# A minibinder against a Mesorhizobium glycosyltransferase domain

The binder covers an exposed β-strand and its flanking loops on a glycosyltransferase subfamily 4-like N-terminal domain-containing protein from an unclassified Mesorhizobium. All structures and binding effects described here are inferred by computation, and none has been observed experimentally.

Target sequence: MRFGIAISNLSTFGGLQRDCLSIARNIVAAGHEVTILTTEIRGSIADPGCSIQIVDTNNRTNPGRDIALGAALKAHRQGFDRIIGFNKLPMLDIYYSGDRSYAKIKTGAWRPFSPRHRTQMRLEQLCFSPSSRTSLIMLTERQQNEYQSVWKTPESRFRRISPNLDPARRMPHLRTDGTRERRRWRHFPTRSGWWWASCLSAAWAAA

Starting binder, 69 residues: MTEKEFEKYIKKLQGLSPEKAVELYRKMKKKGPFSAITIKFHKDENGETRADIGPEKLKDLEKLAKILD

The binder's first strand pairs with the target's, with Ile37 and Ile39 forming backbone hydrogen bonds to target Ile54 and Ile52. Its second helix lies against the target loop around Glu40 to Gly43. Each design mutates the current lead, initially this starting binder.

## Design 1: I39P and P55I

With I39P and P55I, predicted binding gets much worse. Binder Ile39 pairs with target Ile52 and packs against Ile54, whereas Pro55, in the second strand, has no steady contact. The mutant cannot be placed reliably on the target. Proline lacks an amide hydrogen and probably disrupts strand pairing, although its effect is not isolated. Both mutations are discarded.

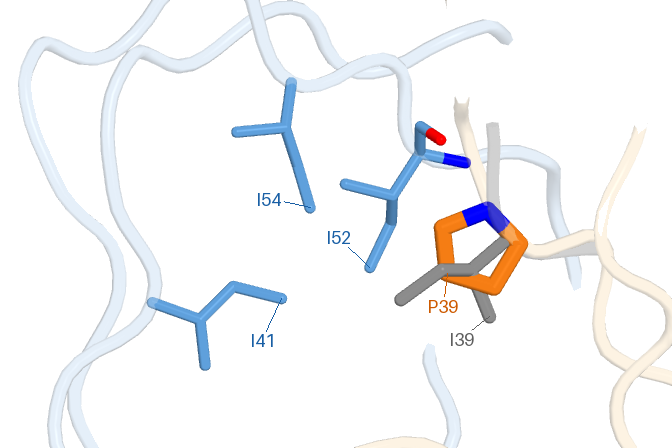
I39P overlaid on the earlier pose near Ile41, Ile52 and Ile54, with the old side chain gray, the new one orange and target residues blue. Dashes in these pictures mark polar contacts in a single prediction; a bond that most other predictions lack is treated as absent in the text.

## Design 2: I39E

Modelled binding after I39E is far worse than that of the current lead, and no dependable pose emerges. Glutamate can still make backbone hydrogen bonds, so the side chain appears to matter too: a charge is a poor partner for hydrophobic target Ile54. Ile39 stays.

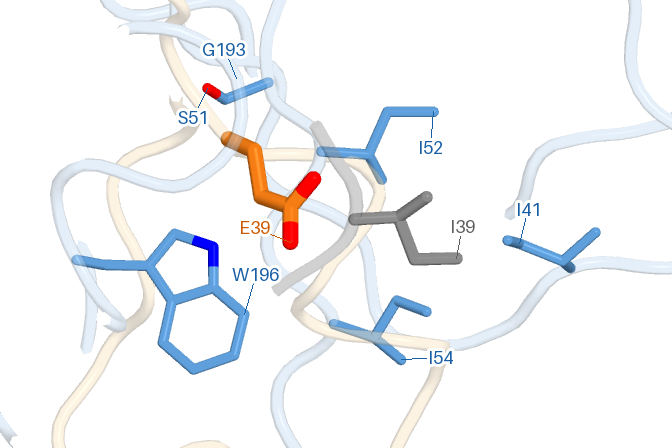
I39E overlaid on the earlier pose, with target Ile41, Ser51, Ile52 and Ile54.

## Design 3: R26K

Evaluating R26K suggests essentially unchanged binding. Arg26, in the second helix, hydrogen-bonds to the backbone of target Gly43, while lysine only grazes Ile41 and Gly43. That bond seems dispensable, but the lead remains as it is.

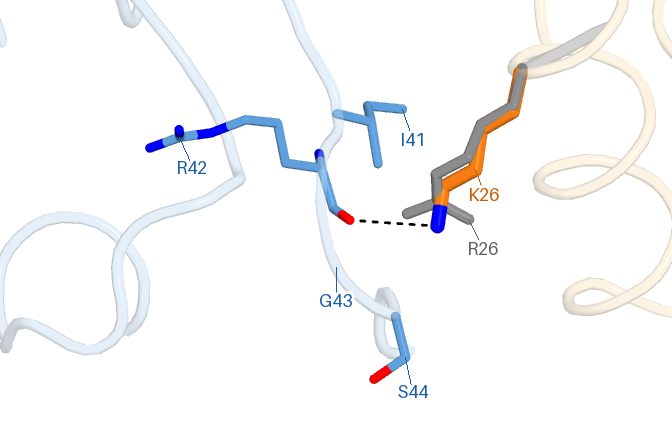
R26K beside target Ile41, Arg42, Gly43 and Ser44.

## Design 4: K43G

Carrying K43G, the binder is predicted to bind worse than the current lead. Glycine removes the first-strand salt bridge to target Asp47, and the pose becomes uncertain. The lost charge or a more flexible strand could be responsible. Lys43 is retained.

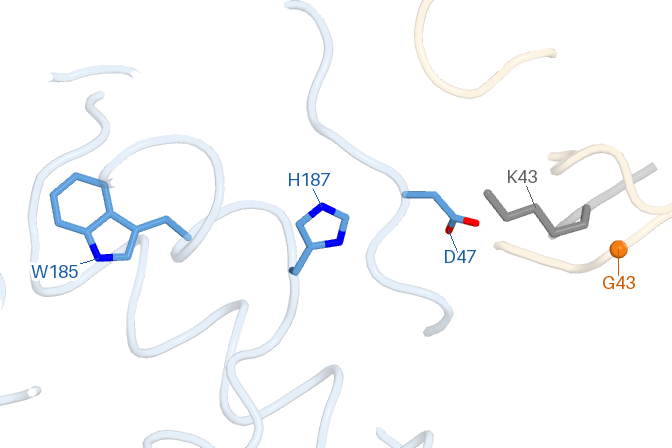
K43G with target Asp47, Trp185 and His187.

## Design 5: K29N and F41M

For K29N with F41M, the computed verdict is worse binding. In the lead, helical Lys29 forms a salt bridge with target Glu40, and first-strand Phe41 rests on Asp47, Pro48 and Ile52. The mutant has no trustworthy pose. Losing either the charge or the flat ring could explain this, and neither mutation is kept.

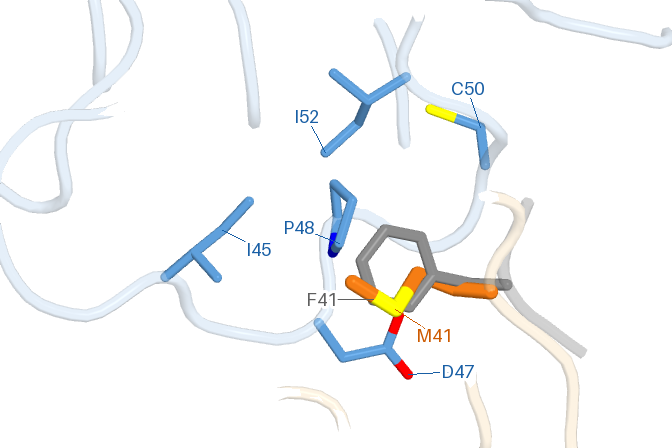
F41M among target Ile45, Asp47, Pro48, Cys50 and Ile52.

## Design 6: D52H and P55W

D52H and P55W make the binder bind about the same in the model. Neither second-strand position contacts the target steadily before or after, which may explain the tolerance, although the pose shifts. The lead is unchanged.

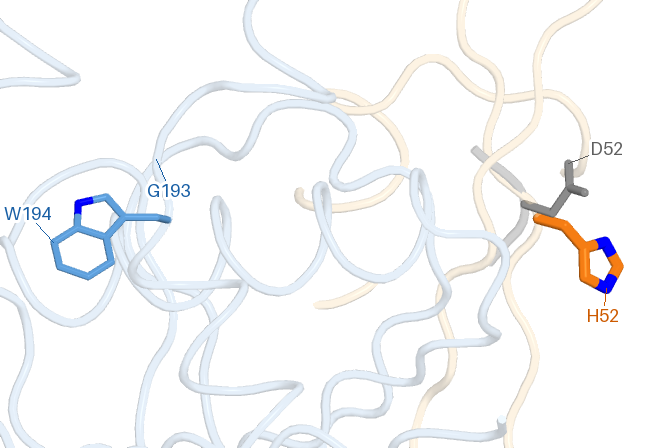
D52H with target Gly193 and Trp194.

## Design 7: R26F and T49S

When it comes to R26F and T49S, predicted binding gets better. Phe26 trades arginine's hydrogen bond for packing against target Gly43, whose lack of a side chain can let a ring approach closely. Ser49, in the second strand, preserves threonine's hydrogen bond and packing with target Asp47. Binder Ala36 loses its packing on Gln53. The ring is a plausible source of the gain, but the mutations are not separated. This design becomes the lead.

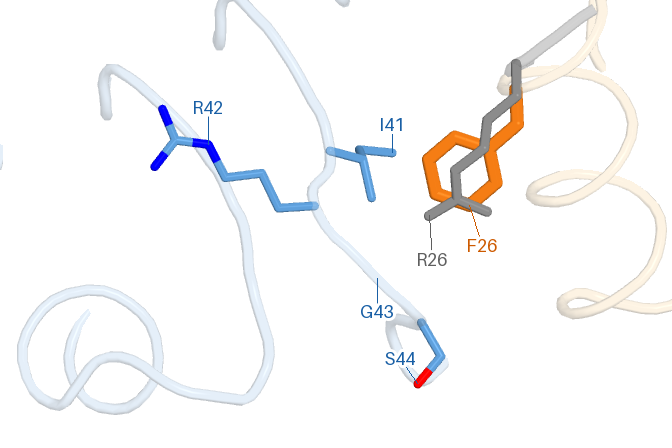
R26F beside target Ile41, Arg42, Gly43 and Ser44.

## Design 8: V22I and K40R

Expected binding after V22I and K40R is on par with that of the current lead. Helical Val22 only brushes target Gly43 and Ile45, and first-strand Lys40 only brushes Ser51. In a shifted pose, Ile22 packs on Ile41 and Arg40 on Trp194, while binder Glu3, Phe6 and Ile10 reach target Trp204, Leu200 and Trp196. The added contacts bring no clear benefit, and the pair is dropped.

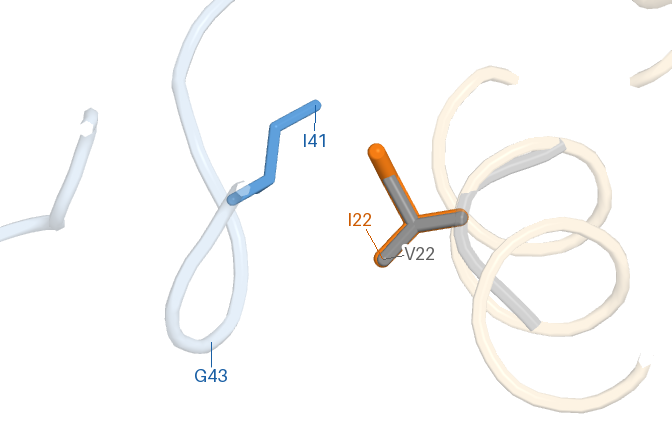
V22I with target Ile41 and Gly43, the old binder overlaid on the new pose.

## Design 9: K29Q and A36I

Modelling K29Q with A36I suggests better binding. Gln29 gives up the salt bridge to target Glu40 and lies only loosely against it and Arg60. In the first strand, Ile36 packs on target Gln53, Val55 and His76, where alanine made little contact. Its branched hydrophobic side chain suits a β-strand and may outweigh the lost charge.

Binder Phe34 and Ser35 also gain contacts with target Asp56, and Thr38 with Gln53, while Ile37 loses its packing on Ile54 and Glu56 its hydrogen bond to Gln53. Both mutations enter the lead.

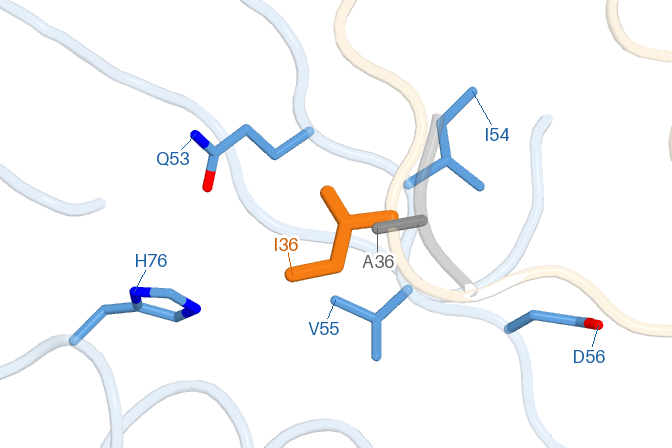
A36I with target Gln53, Ile54, Val55, Asp56 and His76.

## Design 10: F34R and S49R

Carrying F34R and S49R, the binder is expected to bind far worse than the current lead. Loop residue Phe34 packs on target Ile54 and Asp56 and hydrogen-bonds to Asp56 through its backbone. Arg34 lies along Asp56, Thr57 and Asn58 instead, without that bond or the Ile54 contact. Arg49 replaces serine's close fit to target Asp47 with a salt bridge, and binder Ile36 leaves His76. The new charge pairing apparently cannot offset the losses, so both mutations are discarded.

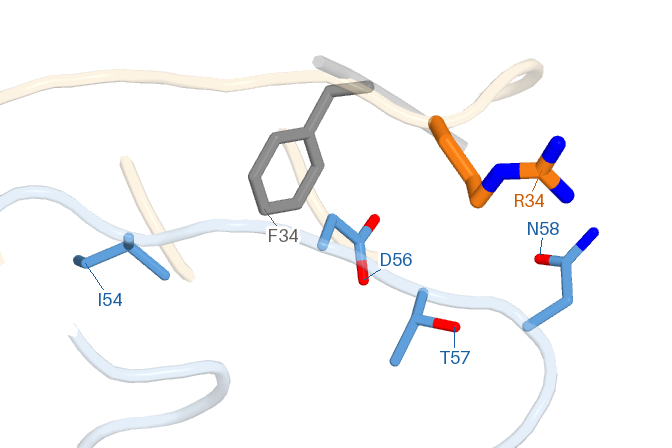
F34R with target Ile54, Asp56, Thr57 and Asn58.

## Design 11: Q29R

For Q29R, the prediction is better binding. Where glutamine made glancing contact, arginine restores the salt bridge to target Glu40, packs on Glu40 and Arg60, and hydrogen-bonds to Arg60 through its backbone. These gains appear to outweigh the nearby positive charge of Arg60 and the loss of binder Ile36's contact with His76. Arg29 joins the lead.

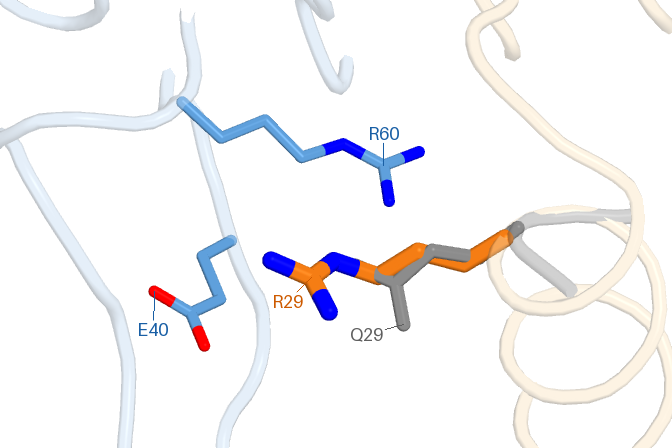
Q29R with target Glu40 and Arg60.

## Design 12: F34W and I36R

F34W and I36R make the binder bind worse in the model. Trp34 keeps its contacts with target Asp56 but loses Ile54. Arg36 hydrogen-bonds to and packs on Gln53 and His76 but abandons Val55. As the pose shifts, binder Ile37 gains packing on Ile54, Ile39 loses it, and Ser35 no longer pairs with Asp56. The polar gains seem a poor exchange, and neither mutation is kept.

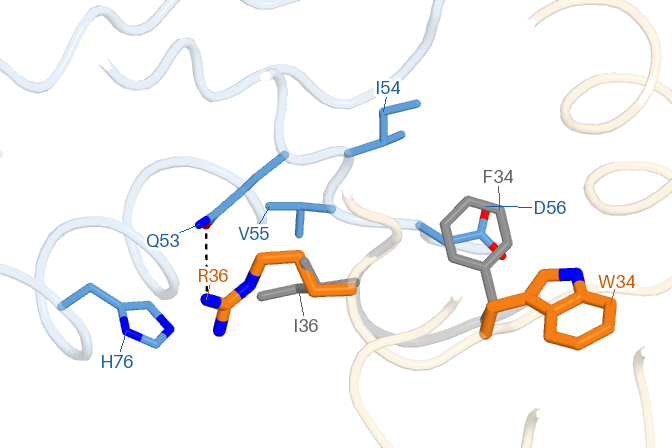
I36R and F34W with target Gln53, Ile54, Val55, Asp56 and His76.

## Design 13: V22I and K40R

With V22I and K40R on the current lead, predicted binding gets worse. Both positions remain marginal, 22 near target Ile41, Gly43 and Ile45, and 40 near Ser51, so their own contacts do not explain the result. The pose shifts, and binder Phe34 stops packing on Ile54 and Asp56, although Pro33, Ile36 and Ile37 gain contacts. A pair that was neutral on an earlier lead is unfavorable here and is dropped.

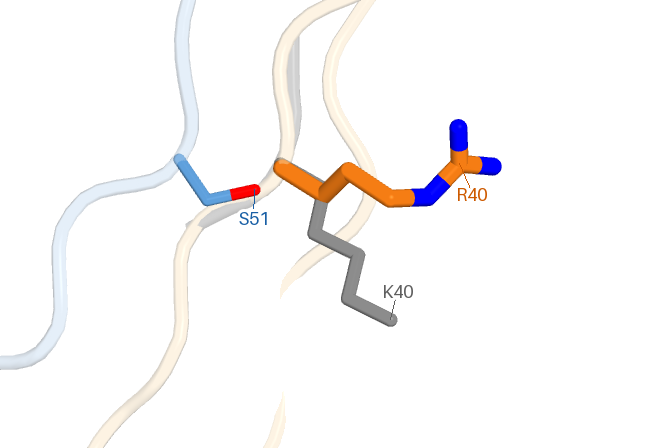
K40R beside target Ser51.

## Design 14: Y25L and F34W

Computed binding after Y25L and F34W is far worse than that of the current lead. Helical Tyr25 hydrogen-bonds to the backbone of target Ile41 and packs on Ile41 and Ile54. Leucine has no hydroxyl and scarcely reaches either. Trp34 retains only its backbone bond to Asp56, and binder Val22 gains packing on Ile41 and Gly43. Both mutations uncover target Ile54, so both may contribute. The lead stands.

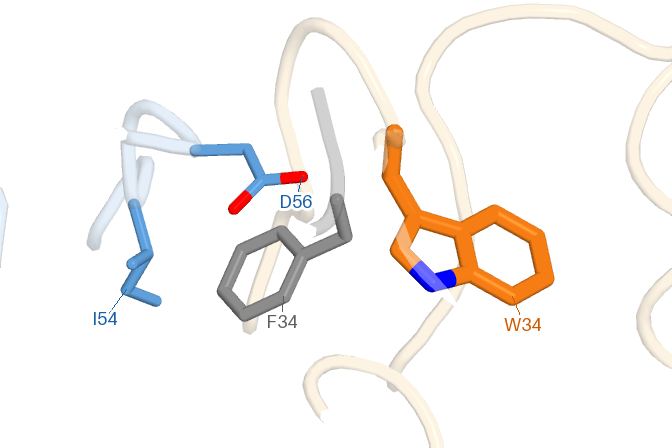
F34W with target Ile54 and Asp56.

## Design 15: P33S

Evaluating P33S suggests poorer binding. Loop residue Pro33 packs on target Asn58, whereas serine only skims Asp56 and Asn58. Binder Arg29 is no longer close to the like charge of Arg60, yet this does not compensate. Proline may also hold the loop in shape, and it stays.

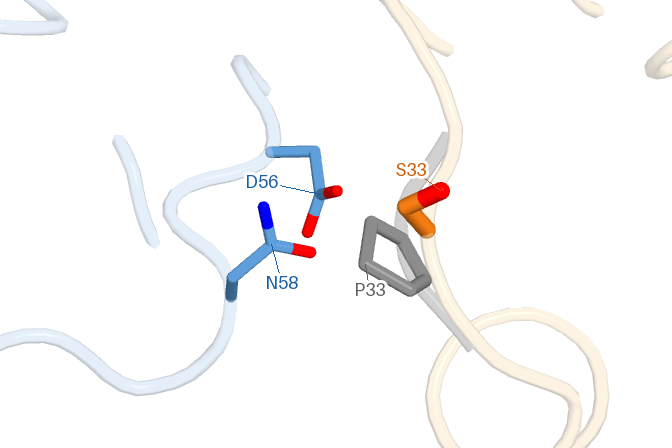
P33S with target Asp56 and Asn58, the old binder overlaid on the new pose.

## Design 16: F41A and E56K

Carrying F41A and E56K, the binder is predicted to bind far worse than the current lead. Ala41 contacts target Cys50 and Ser51 but leaves the ring's site on Asp47, Pro48 and Ile52. Binder loop position 56 stays at the fringe of His76. Binder Thr38 and Ser49 lose packing, while Pro18 and Phe26 gain some. The missing ring is the likelier cause, though it is not isolated. Both mutations are discarded.

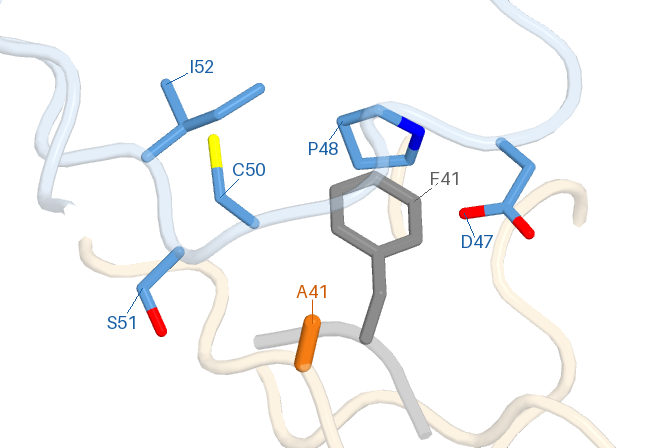
F41A with target Asp47, Pro48, Cys50, Ser51 and Ile52.

## The final design

Design 11 is the best overall, differing from the start by R26F, K29R, A36I and T49S. Its predicted binding is far better, and its interface is modelled with confidence.

Final sequence: MTEKEFEKYIKKLQGLSPEKAVELYFKMRKKGPFSIITIKFHKDENGESRADIGPEKLKDLEKLAKILD

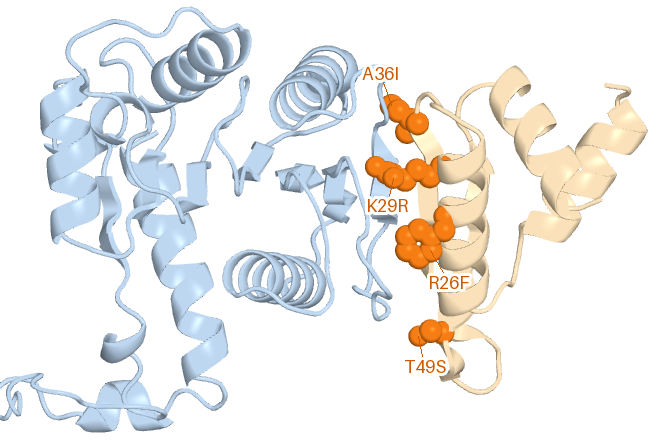
The final complex, with the target pale blue, the binder pale orange and side chains that differ from the start as orange spheres.

## What the target wants

The predictions favor intact backbone pairing of binder Ser35, Ile37 and Ile39 with target Asp56, Ile54 and Ile52. Around it, they favor hydrophobic cover for target Ile54 from binder Tyr25, Phe34 and Ile39, with tyrosine's hydroxyl available to the Ile41 backbone. Arginine suits binder position 29, opposite Glu40, and proline suits 33, against Asn58.

Evidence from paired mutations supports a branched hydrophobe at binder position 36, phenylalanine at 26 and 41, and a small hydroxyl side chain at 49, facing target Asp47. Lysine is preferred to glycine at 43, although its salt bridge is not among the final contacts.

The predictions argue against proline or glutamate at 39, against replacing the rings at 25, 34 or 41, and against trading close packing for long charged side chains at 34, 36 or 49. Added contacts alone do not ensure better predicted binding.